Researcher: The target is urease subunit beta from Albidiferax ferrireducens: MIPGELFTDGPEHVLNPGRRAHTLAVVNASDRPIQVGSHYHFAETNGALGFDRAAAKGMRLNIASGSAVRLEPGQQRTVELVDYAGDRIVYGFRGLTQGAL

The starting nanobody, numbered sequentially along its chain, is: EVQLLESGGGEVQPGGSLRLSCAASGFTVSSDDMSWYRQAPGKQREWVSTISRSGRTAYAESVKGRFTISRDNAKNTLYLQMSSLRAEDTAVYYCAKYDSGSDSDINGFSDEYWGQGTLVTVKP

Computed backbone of the complex, before any changes:
Amino acid sequence: MIPGELFTDGPEHVLNPGRRAHTLAVVNASDRPIQVGSHYHFAETNGALGFDRAAAKGMRLNIASGSAVRLEPGQQRTVELVDYAGDRIVYGFRGLTQGAL
Amino acid sequence: EVQLLESGGGEVQPGGSLRLSCAASGFTVSSDDMSWYRQAPGKQREWVSTISRSGRTAYAESVKGRFTISRDNAKNTLYLQMSSLRAEDTAVYYCAKYDSGSDSDINGFSDEYWGQGTLVTVKP
Repeated sequence: MIPGELFTDGPEHVLNPGRRAHTLAVVNASDRPIQVGSHYHFAETNGALGFDRAAAKGMRLNIASGSAVRLEPGQQRTVELVDYAGDRIVYGFRGLTQGAL
Repeated sequence: EVQLLESGGGEVQPGGSLRLSCAASGFTVSSDDMSWYRQAPGKQREWVSTISRSGRTAYAESVKGRFTISRDNAKNTLYLQMSSLRAEDTAVYYCAKYDSGSDSDINGFSDEYWGQGTLVTVKP
């Protein structure tokens, strides 16, 4: 039996390499406000947002369900991210665009 | 039709300098937010730098102080001036532009346009 990740959907014992939550500095380097919803895969957010996208893989904003973070033009914010507990990686909100050549 | 064509990649020694160009057609480089990204073999594509329509710039921490994004409106070209290059800067570098028509992008539904990339290799 492979140890343990399938048993973590109730308790918070997921054996990921990082913490279940961490913070990340994000800059909106565009001239337009950008809003990110609570359940969106953060690594796939608008490319004009500048941050370490590898560190955001498999994570979403740690904010109330149905809420959002709004980043004003030029704003730098530290956001808190959490793993998608009990979910597979949620790709595809931008997969069509990201995969196009 | 929007097209982006990167050039200026090549081999360079550690500590060296290189300037990448992204020739744009189908839009004006000053009318949209534009970025440089890079992708090392086996790695996820990584944000490098962005310049906004108004000229605001931002840089990834790993390149800050070493790389400079700029543009030349007369040549309709985006640039990335790289200096103090290191082995970890080896990657294919892509330029990108984002549709300027979005007032408030929800998550990532703006159209993105990407070039084909130019390879930068930093060798000892």

Modeller: Every structure and binding effect we discuss is computed, not measured.

Researcher: The first step makes Y98F and N107E in CDR3. Tyr98 touches target Gly47 and Ala48, hydrogen-bonding to the Gly47 backbone. Asn107 bonds to the target backbone at Gln35, Gly37 and Asn46 and rests against Tyr40. Would you expect the pair to destabilise the complex?

Modeller: No, it is likely slightly stabilised, and this becomes the reference. Phe98 keeps the Gly47 contact without the hydrogen bond, while Glu107 holds only Gly37 and Tyr40. These contacts don't explain the gain.

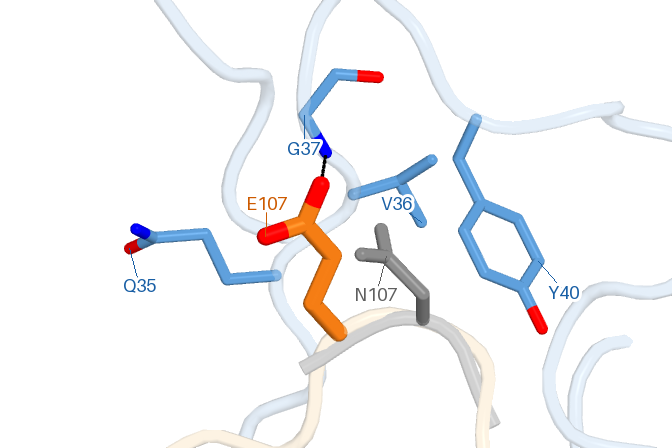
N107E beside target Gln35, Gly37 and Tyr40, with the old side chain gray, the new one orange and target residues blue. Each close-up shows one of several predicted models, with close polar atoms joined by dashes; the discussion ignores those that don't recur across predictions.

Researcher: Binder Asp33, in CDR1, touches target Ser30 near Asp31, and Ser100, in CDR3, grazes target Arg32. Can D33K with S100W be regarded as beneficial?

Modeller: No, the pair is predicted to be highly detrimental. No reliable binding arrangement emerges, so neither substitution can be singled out.

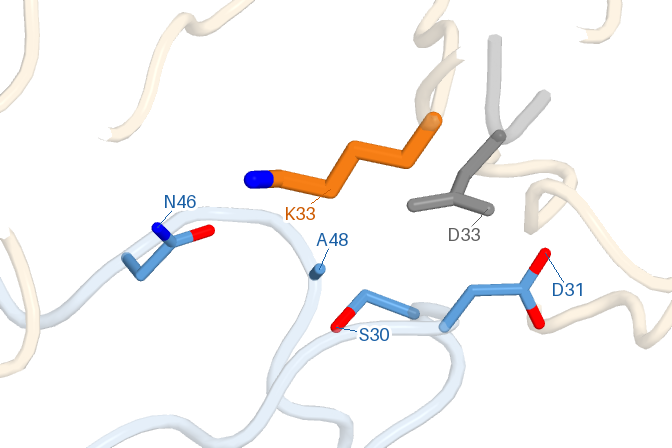
D33K with target Ser30, Asp31, Asn46 and Ala48.

Researcher: Asp105 in CDR3 only brushes target Pro33. What's the effect of D105T?

Modeller: Neutral, as modelled, so the reference stays. Thr105 finds no lasting partner, suggesting that the acid contributes little here.

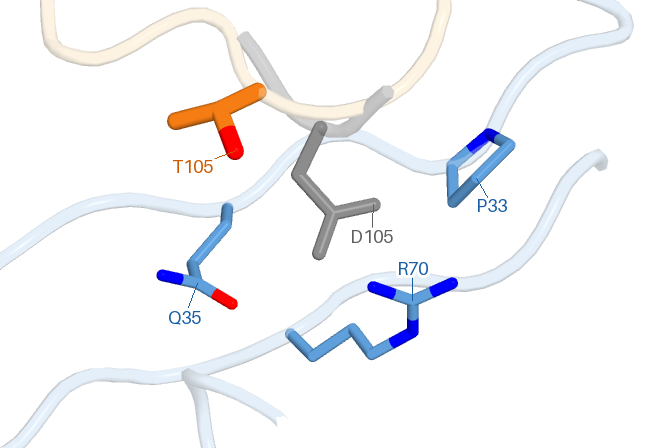
D105T with target Pro33, Gln35 and Arg70.

Researcher: Binder Ser102 and Asp105 skim target Arg32 and Pro33, respectively. Should a variant with S102D and D105I bind worse than the reference?

Modeller: Yes, it is expected to. Asp102 still hardly meets Arg32, while Ile105 lies against target Pro33 and Arg70. Binder Arg53 and Arg56 lose hydrogen bonds to target Asp31 and Ser30, which may outweigh the added packing.

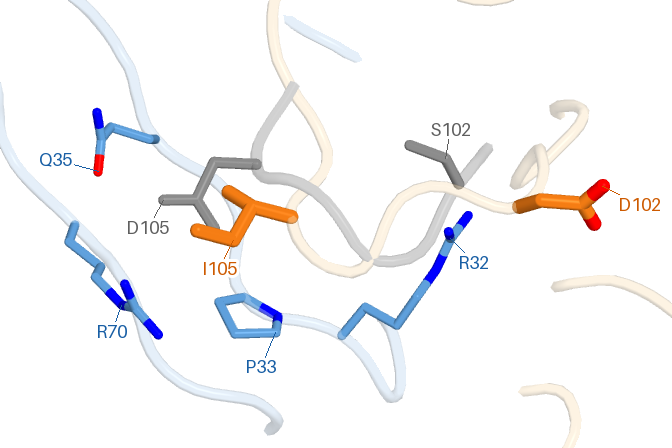
S102D and D105I with target Arg32, Pro33 and Arg70.

Researcher: Ser104 in CDR3 has no regular target contact. Would S104D destabilise the complex?

Modeller: No, stability likely stays the same, and the substitution isn't kept. Asp104 touches target Pro33 and forms a salt bridge with Arg32, perhaps just repaying the cost of stripping water from the charges.

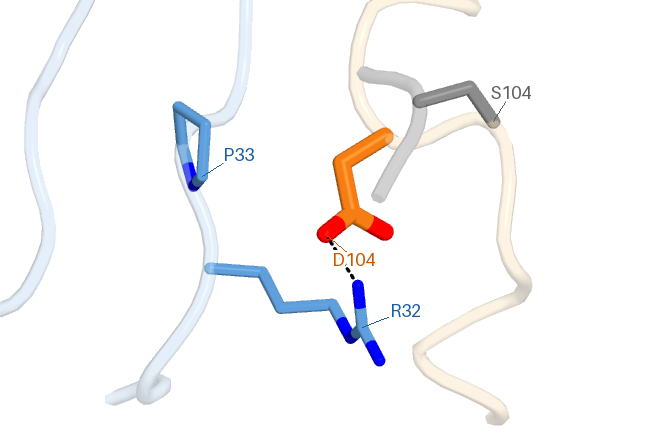
S104D with target Arg32 and Pro33.

Researcher: Binder Phe98 rests on target Gly47, and its neighbour Asp99 has no consistent partner. Are F98Y and D99P beneficial together?

Modeller: No, they are predicted to be detrimental. Tyr98 touches Gly47 without recovering its hydrogen bond, and Pro99 stays unengaged. The hydroxyl or proline's constraint on the loop could be responsible.

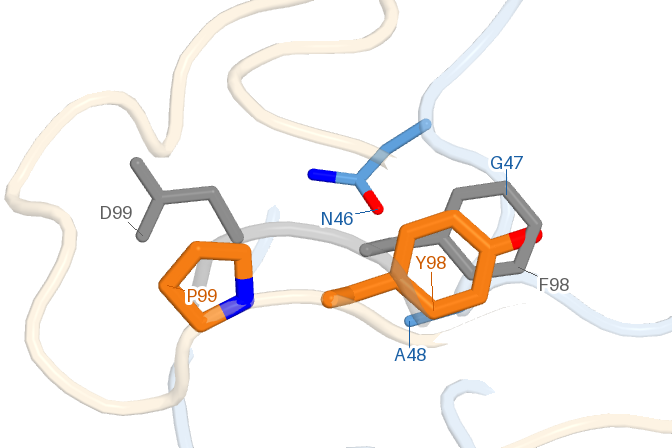
F98Y and D99P with target Asn46, Gly47 and Ala48.

Researcher: Ser54 in CDR2 hydrogen-bonds to target Asp31 through both backbone and side chain. What does S54G do to binding?

Modeller: The prediction is neutral, and the reference is unchanged. Gly54 keeps the backbone bond, so the hydroxyl seems dispensable.

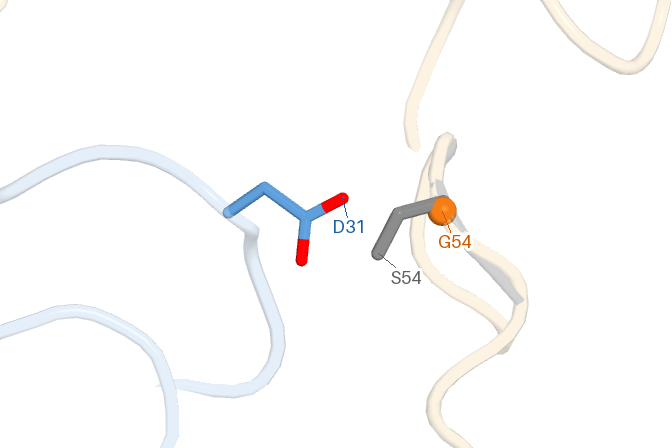
S54G with target Asp31.

Researcher: Binder Glu107 bonds to the backbone of target Gly37 and leans on Tyr40. Should the E107D variant bind worse than the reference?

Modeller: No, it is predicted to bind better and becomes the reference. Asp107 retains those interactions and adds a backbone bond with target Gln35. The shorter side chain probably lets the loop settle against that strand.

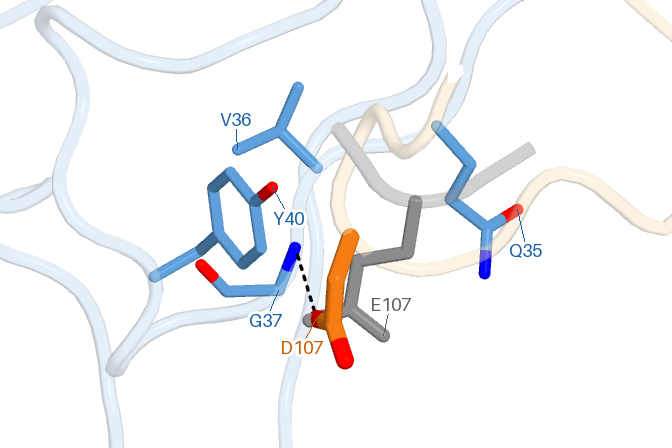
E107D with target Gln35, Gly37 and Tyr40.

Researcher: Thr50 in CDR2 sits against target Ala29, and binder Ser100 lightly touches target Arg32 and Asn46. Would you expect T50W with S100Q to destabilise the complex?

Modeller: Yes, it is likely greatly destabilised, and the binder cannot be placed with confidence. Both side chains grow, so crowding at either site is plausible.

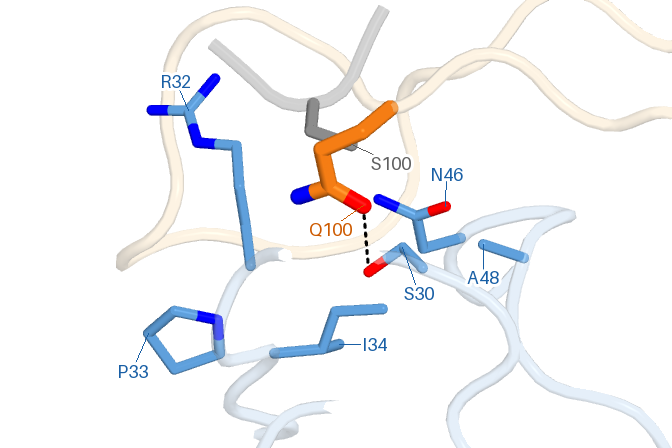
S100Q with target Ser30, Arg32 and Asn46.

Researcher: Binder Asp107 engages the backbone of target Gln35 and Gly37, along with Tyr40. Can D107N be considered beneficial?

Modeller: Yes, slightly, by prediction, and it is carried forward. The contacts are unchanged, so a neutral amide may suit this site better than a charge. The reference now differs from the start only by Y98F, which points to phenylalanine as the source of the first gain.

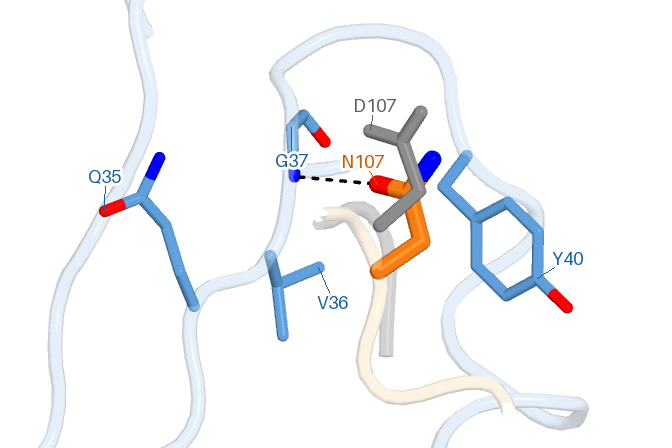
D107N with target Gln35, Gly37 and Tyr40.

Researcher: Binder Asp105 now just reaches target Gln35. What's the effect of D105Y?

Modeller: Negative, as computed. Tyr105 hydrogen-bonds to target Arg70 and the Pro33 backbone, but binder Asn107 leaves target Tyr40. Accommodating the ring may pull the loop out of place.

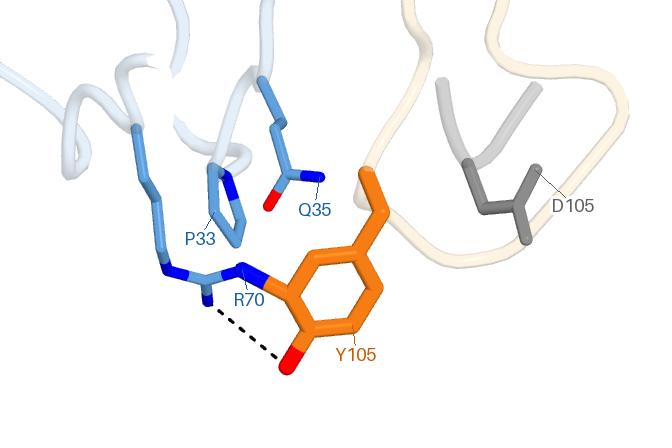
D105Y with target Pro33, Gln35 and Arg70.

Researcher: Binder Phe98 covers target Gly47, while Asn107 holds target Gln35, Gly37 and Tyr40. Should F98Q with N107T bind worse than the reference?

Modeller: Yes, it is predicted to be far worse, with no dependable pose. Losing the aromatic ring or branching close to the backbone at 107 could each contribute.

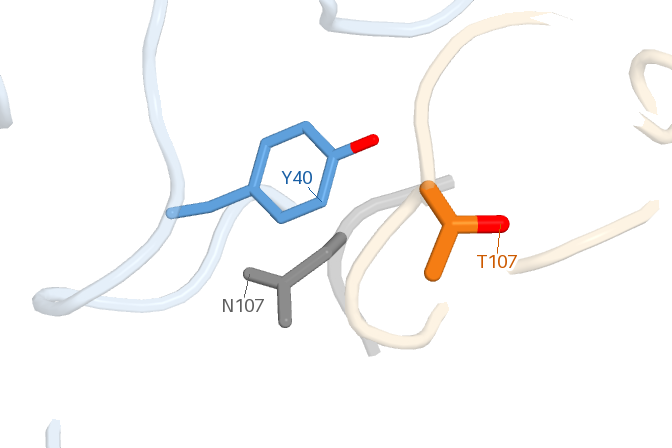
N107T with target Tyr40, the old binder laid onto the new pose.

Researcher: N107W alone replaces that same asparagine at target Gln35, Gly37 and Tyr40. Would it destabilise the complex?

Modeller: Yes, the complex is likely destabilised. Trp107 touches only Gln35 and loses the backbone bonds, presumably because it is too bulky for the site.

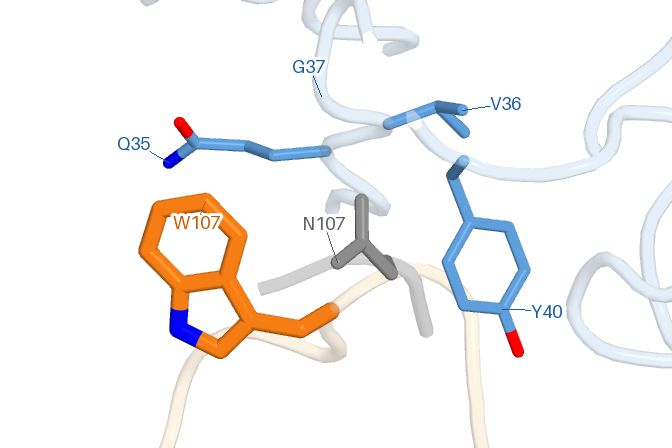
N107W with target Gln35, Gly37 and Tyr40.

Researcher: Binder Asp33 contacts target Ser30, close to the like charge of target Asp31. Is D33N beneficial?

Modeller: No, it is predicted to be strongly detrimental. Asn33 still touches Ser30, although binder Ser52 no longer does, which hardly explains so large a drop. Asp33 forms a salt bridge with target Arg32 in some variants, so its charge may be useful.

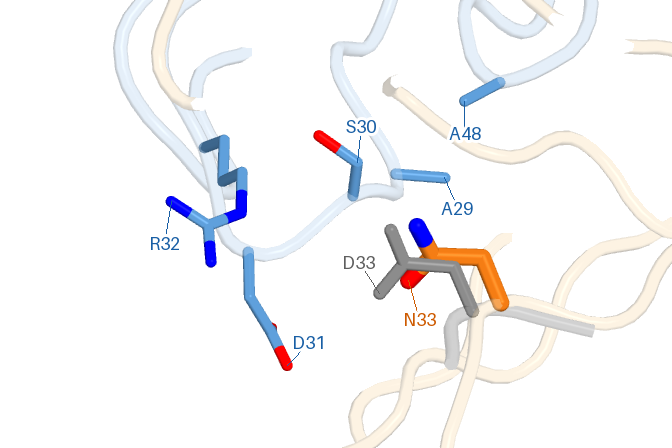
D33N with target Ser30, Asp31 and Arg32.

Researcher: Phe109 in CDR3 lies against target Tyr40. How would you sum up F109N?

Modeller: Neutral in the prediction, and not retained. Asn109 makes no persistent contact, suggesting that the ring's packing adds little.

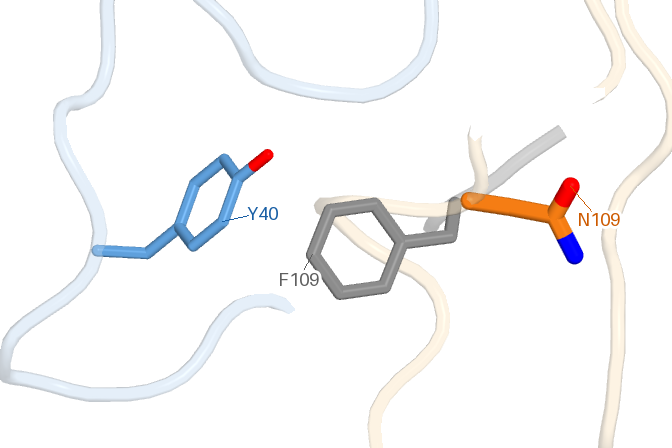
F109N with target Tyr40.

Researcher: In CDR2, Ser52 touches target Ser30 and hydrogen-bonds to Asp31, which the backbone of binder Arg53 also engages. Should S52N with R53V bind worse than the reference?

Modeller: Yes, far worse is the expectation, and no trustworthy pose results. The pair may disrupt the hydrogen bonding around Asp31, though their shares can't be separated.

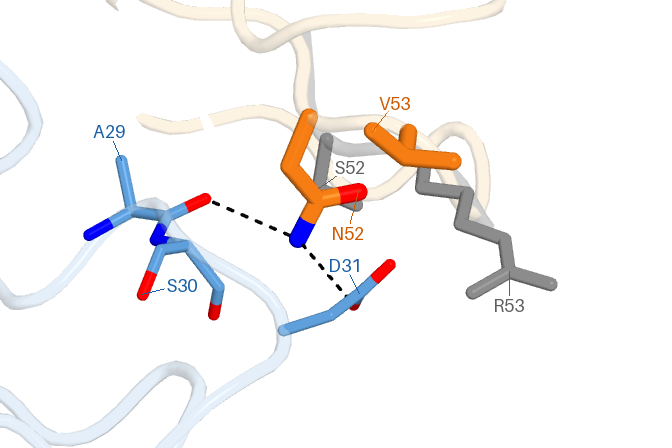
S52N and R53V with target Ala29, Ser30 and Asp31.

Researcher: Binder Gly101 has no stable contact, while Asn107 meets target Gln35, Gly37 and Tyr40. Would G101S with N107E destabilise the complex?

Modeller: Yes, it likely does. Ser101 gains no partner, and Glu107 touches Gly37 without bonding to its backbone. That fits the earlier preference for shorter side chains at 107, though Ser101 may contribute.

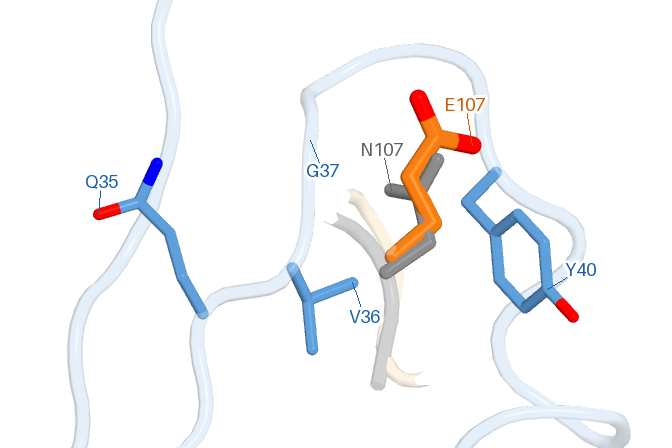
N107E with target Gln35, Gly37 and Tyr40.

Researcher: In CDR2, Ser54 bonds to target Asp31 and Ala58 touches target Val27. Can S54G with A58H be regarded as beneficial?

Modeller: Yes, the pair is predicted to be beneficial and gives the new reference. Gly54 keeps its backbone bond, and His58 spans target Val27 and Ala29. Since S54G alone is neutral in an earlier background, histidine's broader packing is the likelier cause.

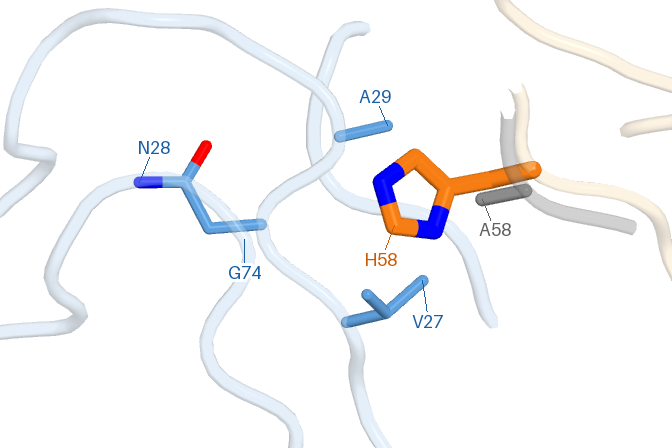
A58H with target Val27 and Ala29.

Researcher: In this reference, binder Phe109 has no lasting target contact. What's the effect of F109S?

Modeller: Neutral, as modelled, so the reference stands. Ser109 touches target Asn46, while binder Asn107 loses its bond to target Gly37. These shifts may offset each other.

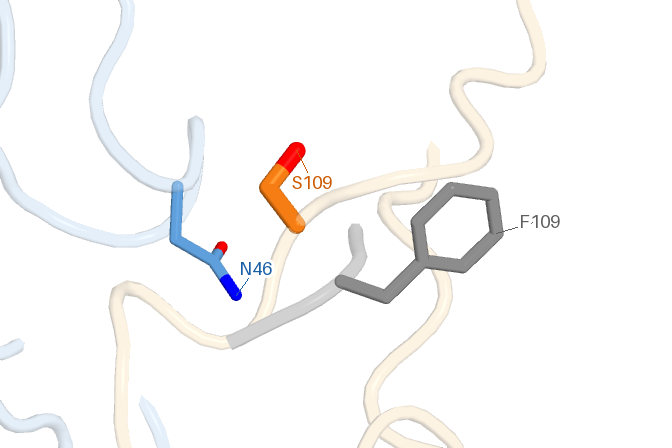
F109S with target Asn46, the old binder laid onto the new pose.

Researcher: Which design ranks highest overall?

Modeller: The one carrying S54G, A58H and Y98F. It is predicted to bind far better than the start, with moderate confidence in its interface. Its sequence is: EVQLLESGGGEVQPGGSLRLSCAASGFTVSSDDMSWYRQAPGKQREWVSTISRGGRTHYAESVKGRFTISRDNAKNTLYLQMSSLRAEDTAVYYCAKFDSGSDSDINGFSDEYWGQGTLVTVKP

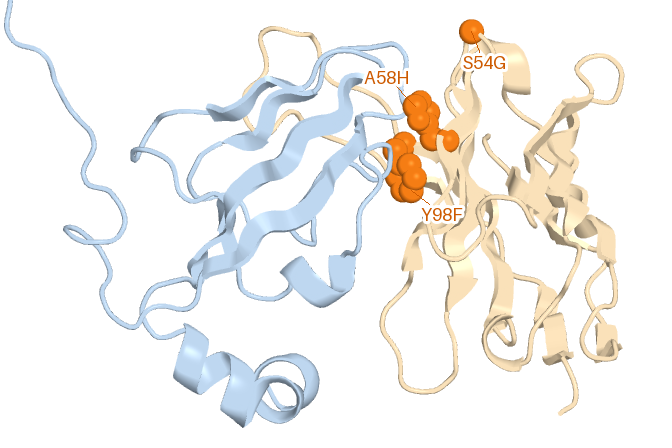
The final complex, with the target pale blue, the binder pale orange and side chains that differ from the start as orange spheres.

Researcher: What does this target want from a binder?

Modeller: The predictions favor a polar grip on target Ser30 and Asp31, supplied by binder Asp33, Ser52, Arg56 and the backbone at 54. Position 33 prefers its acid despite the nearby like charge. Alongside, binder Trp47, Thr50 and a histidine ring at 58 cover target Val27 and Ala29, and binder Tyr37 hydrogen-bonds to target Gly47 and Arg53. Binder positions 37, 47 and 56 are never varied, so their roles rest on contacts alone.

In CDR3, the predictions favor phenylalanine over tyrosine at 98, against target Gly47, and a short polar side chain at 107, beside target Gly37 and Tyr40: asparagine, then aspartate, then glutamate. Binder positions 54, 104 and 109 tolerate the substitutions tried. The predictions argue against bulk at 105 or 107, even where it adds contacts. On the evidence of pairs only, they also discourage enlarging 50 and 100, or replacing Ser52 and Arg53 in the binder.